Designing a nanobody against a Bacillota hydrolase

The target is a hydrolase from Bacillota, possibly a single domain of it: MLKLFDYINIPRLTNDFKTDIKKMYVQNNKQNVFEHVENVAAMNVEIANMFGLDINLCEVSAYCHDIAAIIRPIDMLNYVKDQNLYLDASEEQHPFLLHQRFSAMITKEIFKINDEKILSAIMHHTTLKANPSRYDMALFVADKLAWDQGGTPPFYQIVKNSLNESLDLASLAYIDFIFTNNMILSPHKWLSDAYQWLKEYVLHNKS

The starting nanobody, numbered sequentially along its chain like the target: EVQLVESGGGLVQAGGSLRLSCVASGILISLTVMAWYRQPPGNERDWVATITFRGTQYADSVKGRFTVSRDNAKNTLYLQMNSLEPEDTATYYCWDFLYEIWGQGTLVTVSS

This is the structural model for those sequences.
């Protein structure tokens, strides 16, 4: 897949994942994305400690989650169309949303990471999904809370407070904020599915 | 590829007005929620105003004095700031919800 994009530099891989993943971002002029990724990794490790999750799985999924930033969004859209793959209406309007799907593909194909918890968390880190795993929710929440600019976005405090109770409540707090405040014109189907599932789950299952 | 560039900051006397601009590239502002934030010297970044698909929202400290708007044809977000007070002194940033991208900021200084 990546070889179809002639502007992408794929580094020679070693036995050191952290060195290799950093090179992949930096050699493709995505140093600023790597800095964001480091913040998300630190937050996802903190969340892993809070909820007894596998720290290595959370750290690896965070480092990989935005690797498709090296691909121009229009090229991702054209690849999906050329391969006759599923395309959500929101992804057609905002090709950037495809980065979660392409990051999962790069993680599997280039870095040879086949752990389904890692791949699912990356695949759904922007939109989440219905019936999410704890690893899906951890990365989803970590990405929203890894704020390094000073100040806070409007959802930050409600998500952070909800996280003290559970991953499900933190995930729902963010998505509920999005829908009740009309933050997205045409939500991705997976985000809508996650919202409905989390509302039902939380209503019937106190966590 | 997605960039936000603020401009229009400067020095103004209390009671004065300024209009800030935020030019977007690599994204259509008509398809995303956008906001203005400000960072007073030595303080945290504070929310100022948001423009959503259904309307505008303002922090209590700026209601009635500030107006957020956008020009989709120019792909530009605006902040009209009237009746400026020394407490409005800050670096002003525009923010895009969908990509979570910040601009580099424009400094507004309101002298007494």
């Amino acid at each position: 897949m990546l070889k179809l994009f002639d502007y992408i530099n794929i580094p020679r891989l070693t036995n050191d994942f952290k060195t290799d993943i950093k090179k992949m971002y930096v050699q493709n002029n995505k140093q600023n994305v790597f800095e964001h990724v480091e913040n998300v990794a630190a937050m996802n490790v903190e969340i892993a400690n809070m909820f007894g999750l596998d720290i290595n799985l959370c750290e690896v999924s965070a480092y990989c989650h935005d690797i498709a930033a090296i691909i121009r969004p229009i090229d991702m859209l054209n690849y999906v169309k050329d391969q006759n793959l599923y395309l959500d209406a929101s992804e057609e309007q905002h090709p950037f949303l495809l980065h979660q799907r392409f990051s999962a593909m790069i993680t599997k194909e280039i870095f040879k990471i086949n752990d389904e918890k890692i791949l699912s968390a990356i695949m759904h880190h922007t939109t989440l999904k219905a019936n999410p795993s704890r690893y899906d929710m951890a990365l989803f929440v970590a990405d929203k809370l890894a704020w390094d600019q000073g100040g806070t976005p409007p959802f930050y405090q409600i998500v952070k407070n909800s996280l003290n109770e559970s991953l499900d409540l933190a995930s729902l707090a963010y998505i509920d904020f999005i829908f009740t405040n009309n933050m997205i014109l045409s939500p991705h189907k997976w985000l809508s599915d996650a919202y409905q599932w989390l509302k039902e789950y939380v209503l019937h299952n106190k966590s | 590829e997605v960039q936000l560039v603020e401009s229009g900051g400067g020095l103004v006397q209390a009671g004065g007005s300024l209009r800030l601009s935020c030019v977007a590239s690599g994204i259509l502002i008509s398809l995303t929620v956008m906001a203005w934030y400000r960072q007073p010297p030595g303080n945290e970044r504070d929310w100022v105003a948001t423009i959503t698909f259904r309307g505008t929202q303002y922090a209590d400290s700026v209601k009635g004095r500030f107006t957020v708007s956008r020009d989709n044809a120019k792909n530009t977000l605006y902040l009209q700031m009237n009746s400026l007070e020394p407490e409005d002194t800050a670096t002003y940033y525009c923010w895009d919800f969908l990509y979570e991208i910040w601009g580099q900021g424009t400094l507004v200084t309101v002298s007494s």

All structures and outcomes here are model predictions, and none has been tested at the bench.

Variant 1. What happens when W95I puts a branched aliphatic side chain into the nanobody's CDR3? Prediction: it underperforms the starting design in silico. Trp95 rests against the target's Trp147, whereas with isoleucine the model cannot place the nanobody reliably. A broad indole ring may cover that tryptophan in a way the smaller side chain cannot. The starting design remains the template, the best design so far on which each variant is built.

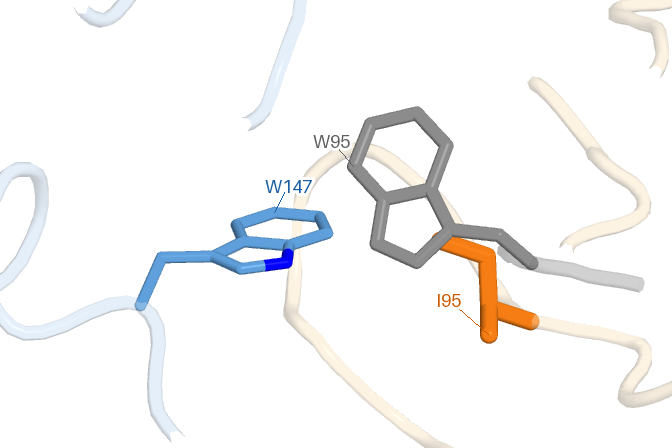
W95I beside the target's Trp147, with the old side chain in gray, the new one in orange and target residues in blue. These views use one predicted model apiece and draw its polar contacts as dashes; a bond that most other predictions lack is treated as absent in the text.

Variant 2. How does the nanobody respond to F53P in CDR2 together with F97L, Y99F and E100Q in CDR3? Prediction: the variant scores below the template. In the template, Phe53 lies against the target's Ile184 and Leu185, Phe97 against its Ile178, Met183 and Ile184, and Tyr99 against its Phe96. Glu100 only grazes the target. No dependable pose emerges for the variant. Removing two aromatic rings from a hydrophobic patch is a plausible cause, but the substitutions cannot be judged separately.

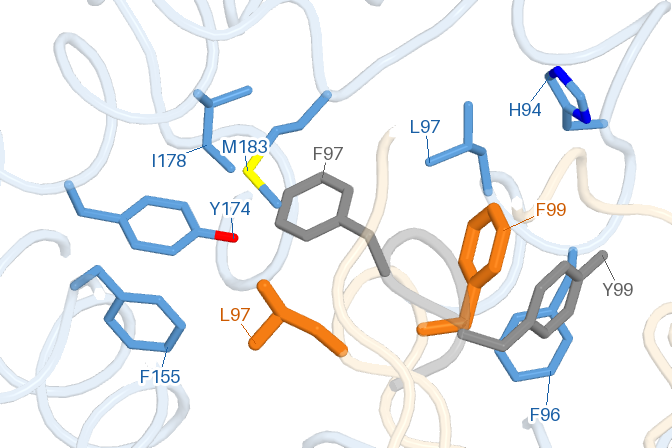
F97L and Y99F, with target residues including His94, Phe96, Ile178 and Met183.

Variant 3. What does V33A, which trims two methyl groups from CDR1, do? Prediction: it underperforms the template in silico. Val33 touches the target's Met183, and with alanine the docking becomes uncertain. In this template, that small hydrophobic contact may help hold the nanobody in place.

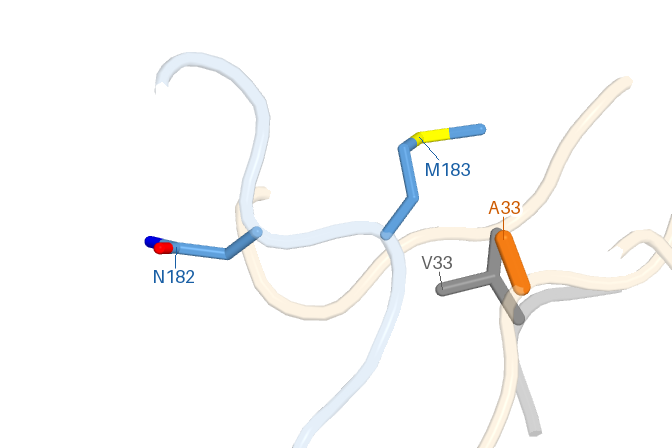
V33A near the target's Asn182 and Met183.

Variant 4. How does the aromatic exchange W95Y fare? Prediction: the score falls below the template's. As with isoleucine, the model finds no convincing arrangement to replace the one in which Trp95 meets the target's Trp147. Aromaticity alone seems insufficient, so the size or shape of the indole may be what counts.

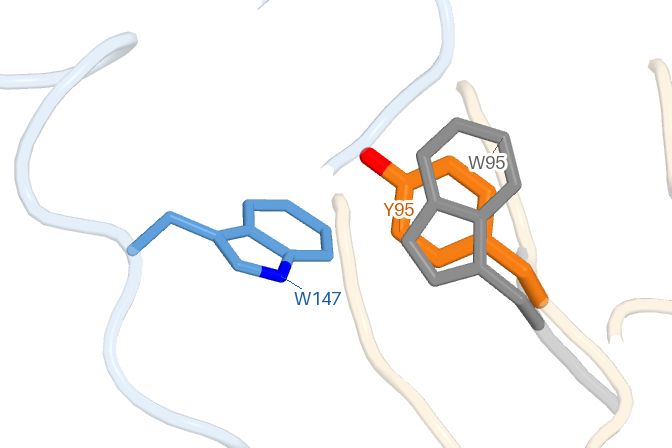
W95Y next to the target's Trp147.

Variant 5. What comes of combining V33A with R54K, Q57L and Y99H? Prediction: this set outperforms the template in silico. Ala33 still touches the target's Met183 and now forms a backbone-to-backbone hydrogen bond with it. Where Arg54 leaned on the target's Asn182, Lys54 also reaches Asn181 and hydrogen-bonds to the backbone of Thr180. Leu57 remains peripheral, and His99 keeps the contact with the target's Phe96. Elsewhere, the nanobody's Thr52 gains a hydrogen bond to the Asn181 backbone and a contact with Met183, while its Trp47 meets the target's Pro154. No one substitution can take the credit, but since V33A alone scores lower, its effect appears to depend on its neighbors. This variant becomes the template.

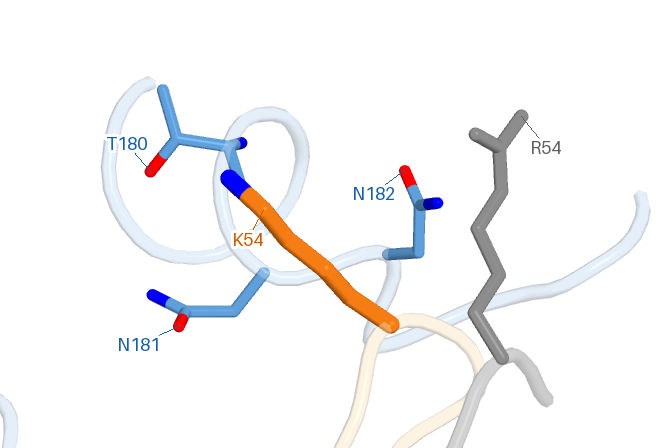
R54K beside the target's Thr180, Asn181 and Asn182.

Variant 6. What if G55K adds a long, charged side chain to CDR2? Prediction: the variant scores far above the template. Gly55 has no lasting contact, but Lys55 lies along the target's Asn181 and hydrogen-bonds to the backbone of Thr180, a bond that the nanobody's Lys54 gives up. Carbonyls near the end of a helix are good partners for an amine, and position 55 may offer the better approach. The nanobody's Tyr37, Thr50 and Leu57 also settle against the target's Pro153, Met183 and Asn181, respectively, although Ala33 loses its backbone bond and Phe53 its contact with Asn182. G55K is carried forward.

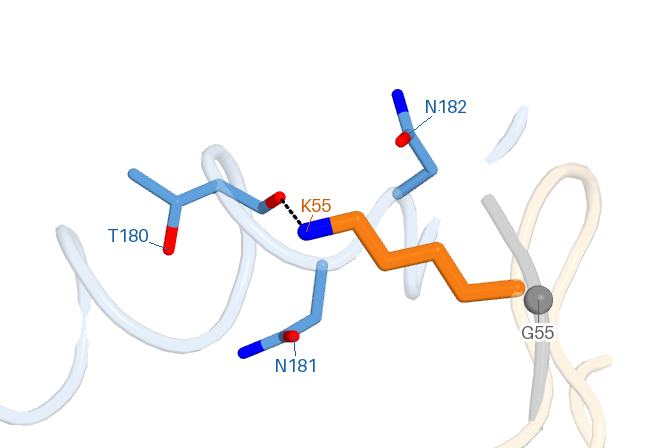
G55K with the target's Thr180, Asn181 and Asn182.

Variant 7. Where do I29V, T56Q, H99R and E100S together leave the design? Prediction: far below the template. Nanobody positions 29 and 56 make no regular contact before or after. Arg99 presses on the target's Phe96, which His99 by now only brushes, and the nanobody's Leu98 reaches it too. Ser100 loses the faint touch that Glu100 has with the same ring. These contacts do not explain so large a drop.

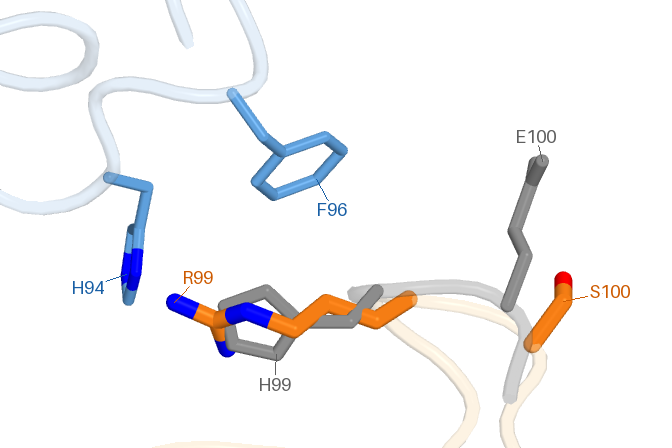
H99R and E100S near the target's His94 and Phe96.

Variant 8. What is the effect of T32V in CDR1 paired with L98I in CDR3? Prediction: the pair outperforms the template in silico. Val32 just reaches the target's His94, where Thr32 has no settled contact, and Ile98 lies against that histidine as Leu98 does. The nanobody's Lys55 adds a hydrogen bond to Asn181, Phe53 regains Asn182, Leu31 shifts its side-chain contact from His94 to Gln93, and Tyr37 leaves Pro153. With so little change at the substituted sites, the gain may come from a subtle reseating of the loops. Both substitutions enter the template.

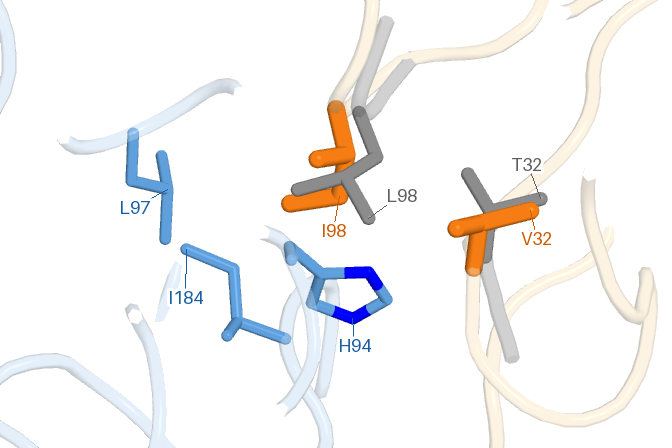
L98I and T32V, with the target's His94, Leu97 and Ile184.

Variant 9. What follows from L31Q, M34L and K54S? Prediction: the design scores above the template. Gln31 gives up the leucine's contact with the target's Gln93 but keeps a backbone hydrogen bond to His94. Position 34 stays out of the interface. Ser54 adds a hydrogen bond to the target's Asn182, which Lys54 only rests against, and a short hydroxyl side chain plausibly suits that nearby amide. In the framework, Tyr37 returns to the target's Pro153 and Glu44 meets its Gly151. The three substitutions are kept as a group, their separate contributions unknown.

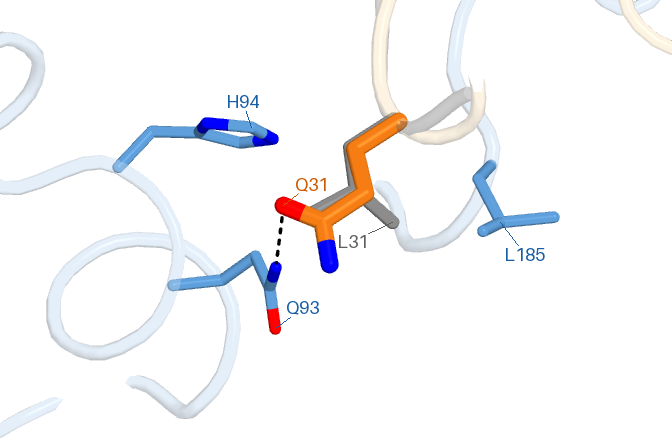
L31Q near the target's Gln93, His94 and Leu185.

Variant 10. What happens if I98L restores the original leucine? Prediction: the variant scores about level with the template. Ile98 touches the target's His94 and Ile184, and Leu98 retains only His94. Either isomer seems to serve, which hints that the gain in variant 8 owes more to T32V, though the background has since changed. The template keeps Ile98.

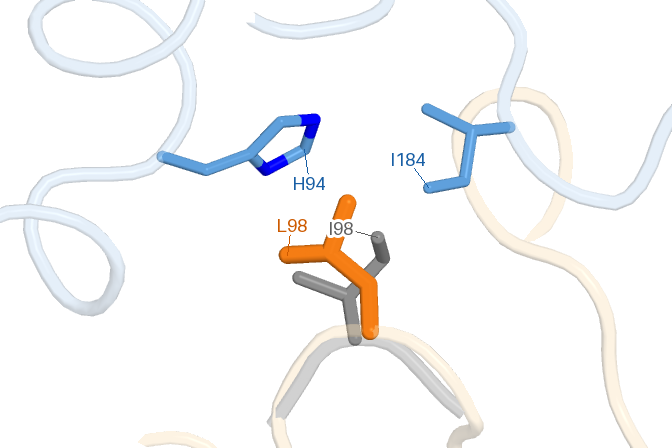
I98L with the target's His94 and Ile184.

Variant 11. How do T52A and W95F fare together? Prediction: they underperform the template in silico. Ala52 still touches the target's Met183 but has no hydroxyl for the hydrogen bond that Thr52 makes to the Asn181 backbone. Trp95 by now only skims the target's Trp147, and Phe95 loses even that. The nanobody's Ser54 loosens against Asn182, and Arg45 replaces Glu44 as the partner of the target's Gly151. The missing Thr52 bond is a likely cost, but smaller residues at 95 also score lower on their own, so either substitution could be responsible.

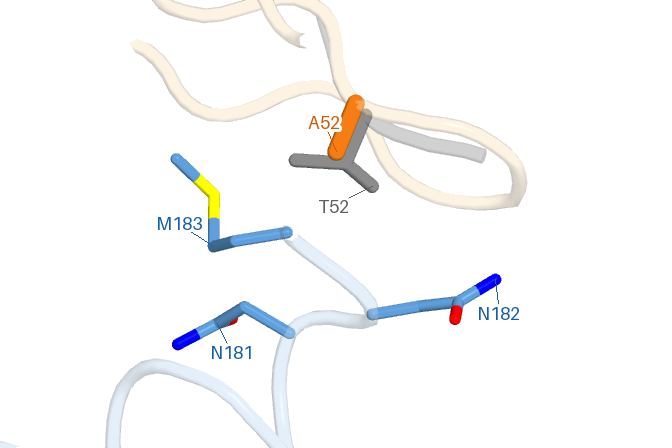
T52A beside the target's Asn181, Asn182 and Met183.

Variant 12. What do A33Y, S54F and L57I do to the interface? Prediction: the variant lands far below the template. Ala33, Ser54 and Leu57 sit against the target's Met183, Asn182 and Asn181, respectively, and after the change the model cannot settle on a complex. Two bulky rings may crowd this closely fitted stretch, and phenylalanine cannot supply the serine's hydrogen bond. The isoleucine may contribute as well.

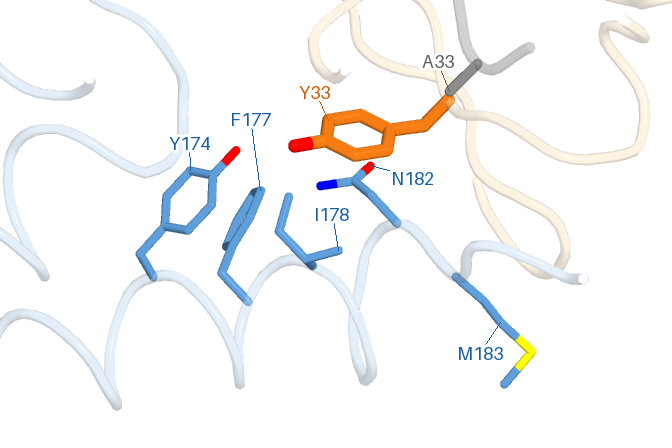
A33Y among the target's Tyr174, Phe177, Ile178, Asn182 and Met183.

Variant 13. What about F53L with L57I, both hydrophobic exchanges in CDR2? Prediction: this pair underperforms the template in silico by a wide margin. Leu53 keeps the backbone bond to the target's Asn182 and the contacts with Ile184 and Leu185, but misses Met183, which Phe53 reaches. Ile57 draws back from the target's Asn181. The nanobody's Gln31 and Glu44 lose their hydrogen bonds, while Ala33 recovers its bond to Met183 and Gln31 touches Leu185. The fit may depend on the phenyl ring's breadth, the leucine's reach at 57, or both.

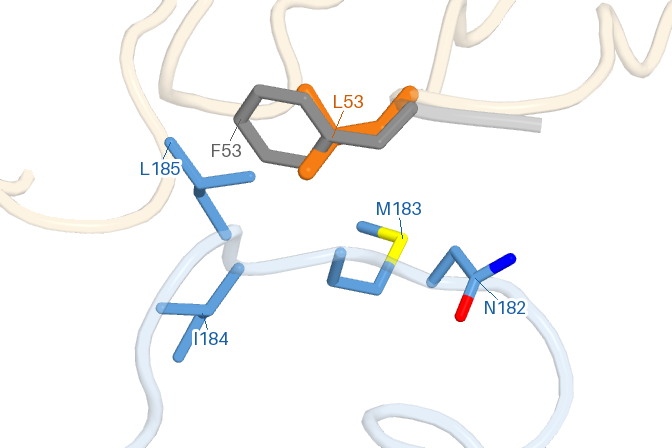
F53L with the target's Asn182, Met183, Ile184 and Leu185.

Variant 14. How does the design take T50W and T52M, which enlarge two CDR2 threonines? Prediction: it scores far below the template. Trp50 extends beyond the target's Met183 to Pro153 and Pro154. Met52 touches Asn181 and Met183 but, like alanine, lacks the threonine's hydrogen bond. The nanobody's Tyr37 loses Pro153, and Glu44 again yields Gly151 to Arg45. The added bulk may displace useful contacts, so touching more of the target need not mean fitting it better.

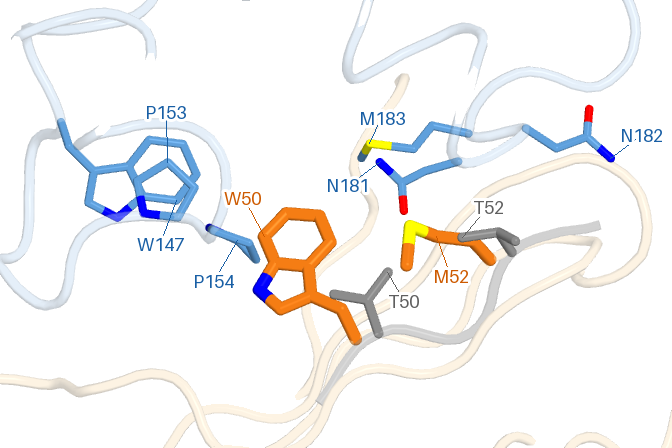
T52M and T50W, with target residues including Pro153, Pro154, Asn181 and Met183.

Variant 15. What does T56R, a new positive charge next to Lys55, bring? Prediction: the score is essentially unchanged. Neither threonine nor arginine engages the target in a lasting way, which suggests that this position is tolerant. The template keeps Thr56.

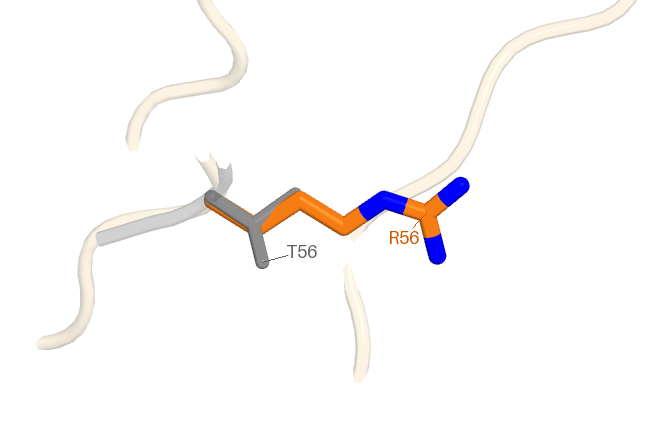
T56R, with no target residue close enough to be drawn.

The best design overall is variant 9, which scores far above the start and has a confidently modelled interface. Relative to the start, it carries L31Q, T32V, V33A, M34L, R54S, G55K, Q57L, L98I and Y99H.

Its sequence is: EVQLVESGGGLVQAGGSLRLSCVASGILISQVALAWYRQPPGNERDWVATITFSKTLYADSVKGRFTVSRDNAKNTLYLQMNSLEPEDTATYYCWDFIHEIWGQGTLVTVSS

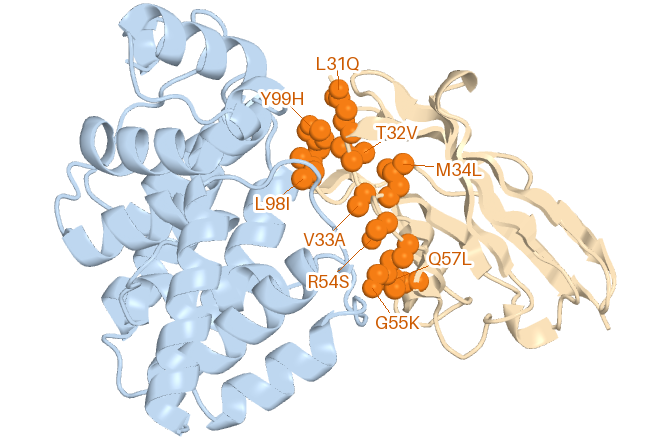
The whole final complex, with the target in pale blue, the nanobody in pale orange and side chains that differ from the start as orange spheres.

What, then, does this target want from a binder? The predictions favor a CDR2 that follows the target from Thr180 to Leu185, pairing hydrogen bonds with hydrophobic cover. Lysine at nanobody position 55, bonding to Thr180 and Asn181, is the one gain traced to a single substitution. Around it, with less certain individual roles, the favored design has hydroxyl-bearing Thr52 and Ser54 for Asn181 and Asn182, Leu57 alongside Asn181, and compact residues at 33 and 50 against Met183. The nanobody's Phe53 and Phe97 cover the hydrophobic patch around the target's Met183 and Ile184.

At the edges, the predictions favor keeping tryptophan at nanobody position 95 and either isoleucine or leucine at 98, against the target's His94. Framework residues Tyr37, Glu44, Arg45, Trp47 and Trp102 meet the target loop from Trp147 to Pro154, while position 56 accepts threonine or arginine. The predictions disfavor a smaller residue at 95, and combinations that put bulky rings at 33, 50 or 54, remove the hydroxyl at 52, or strip the ring from 53.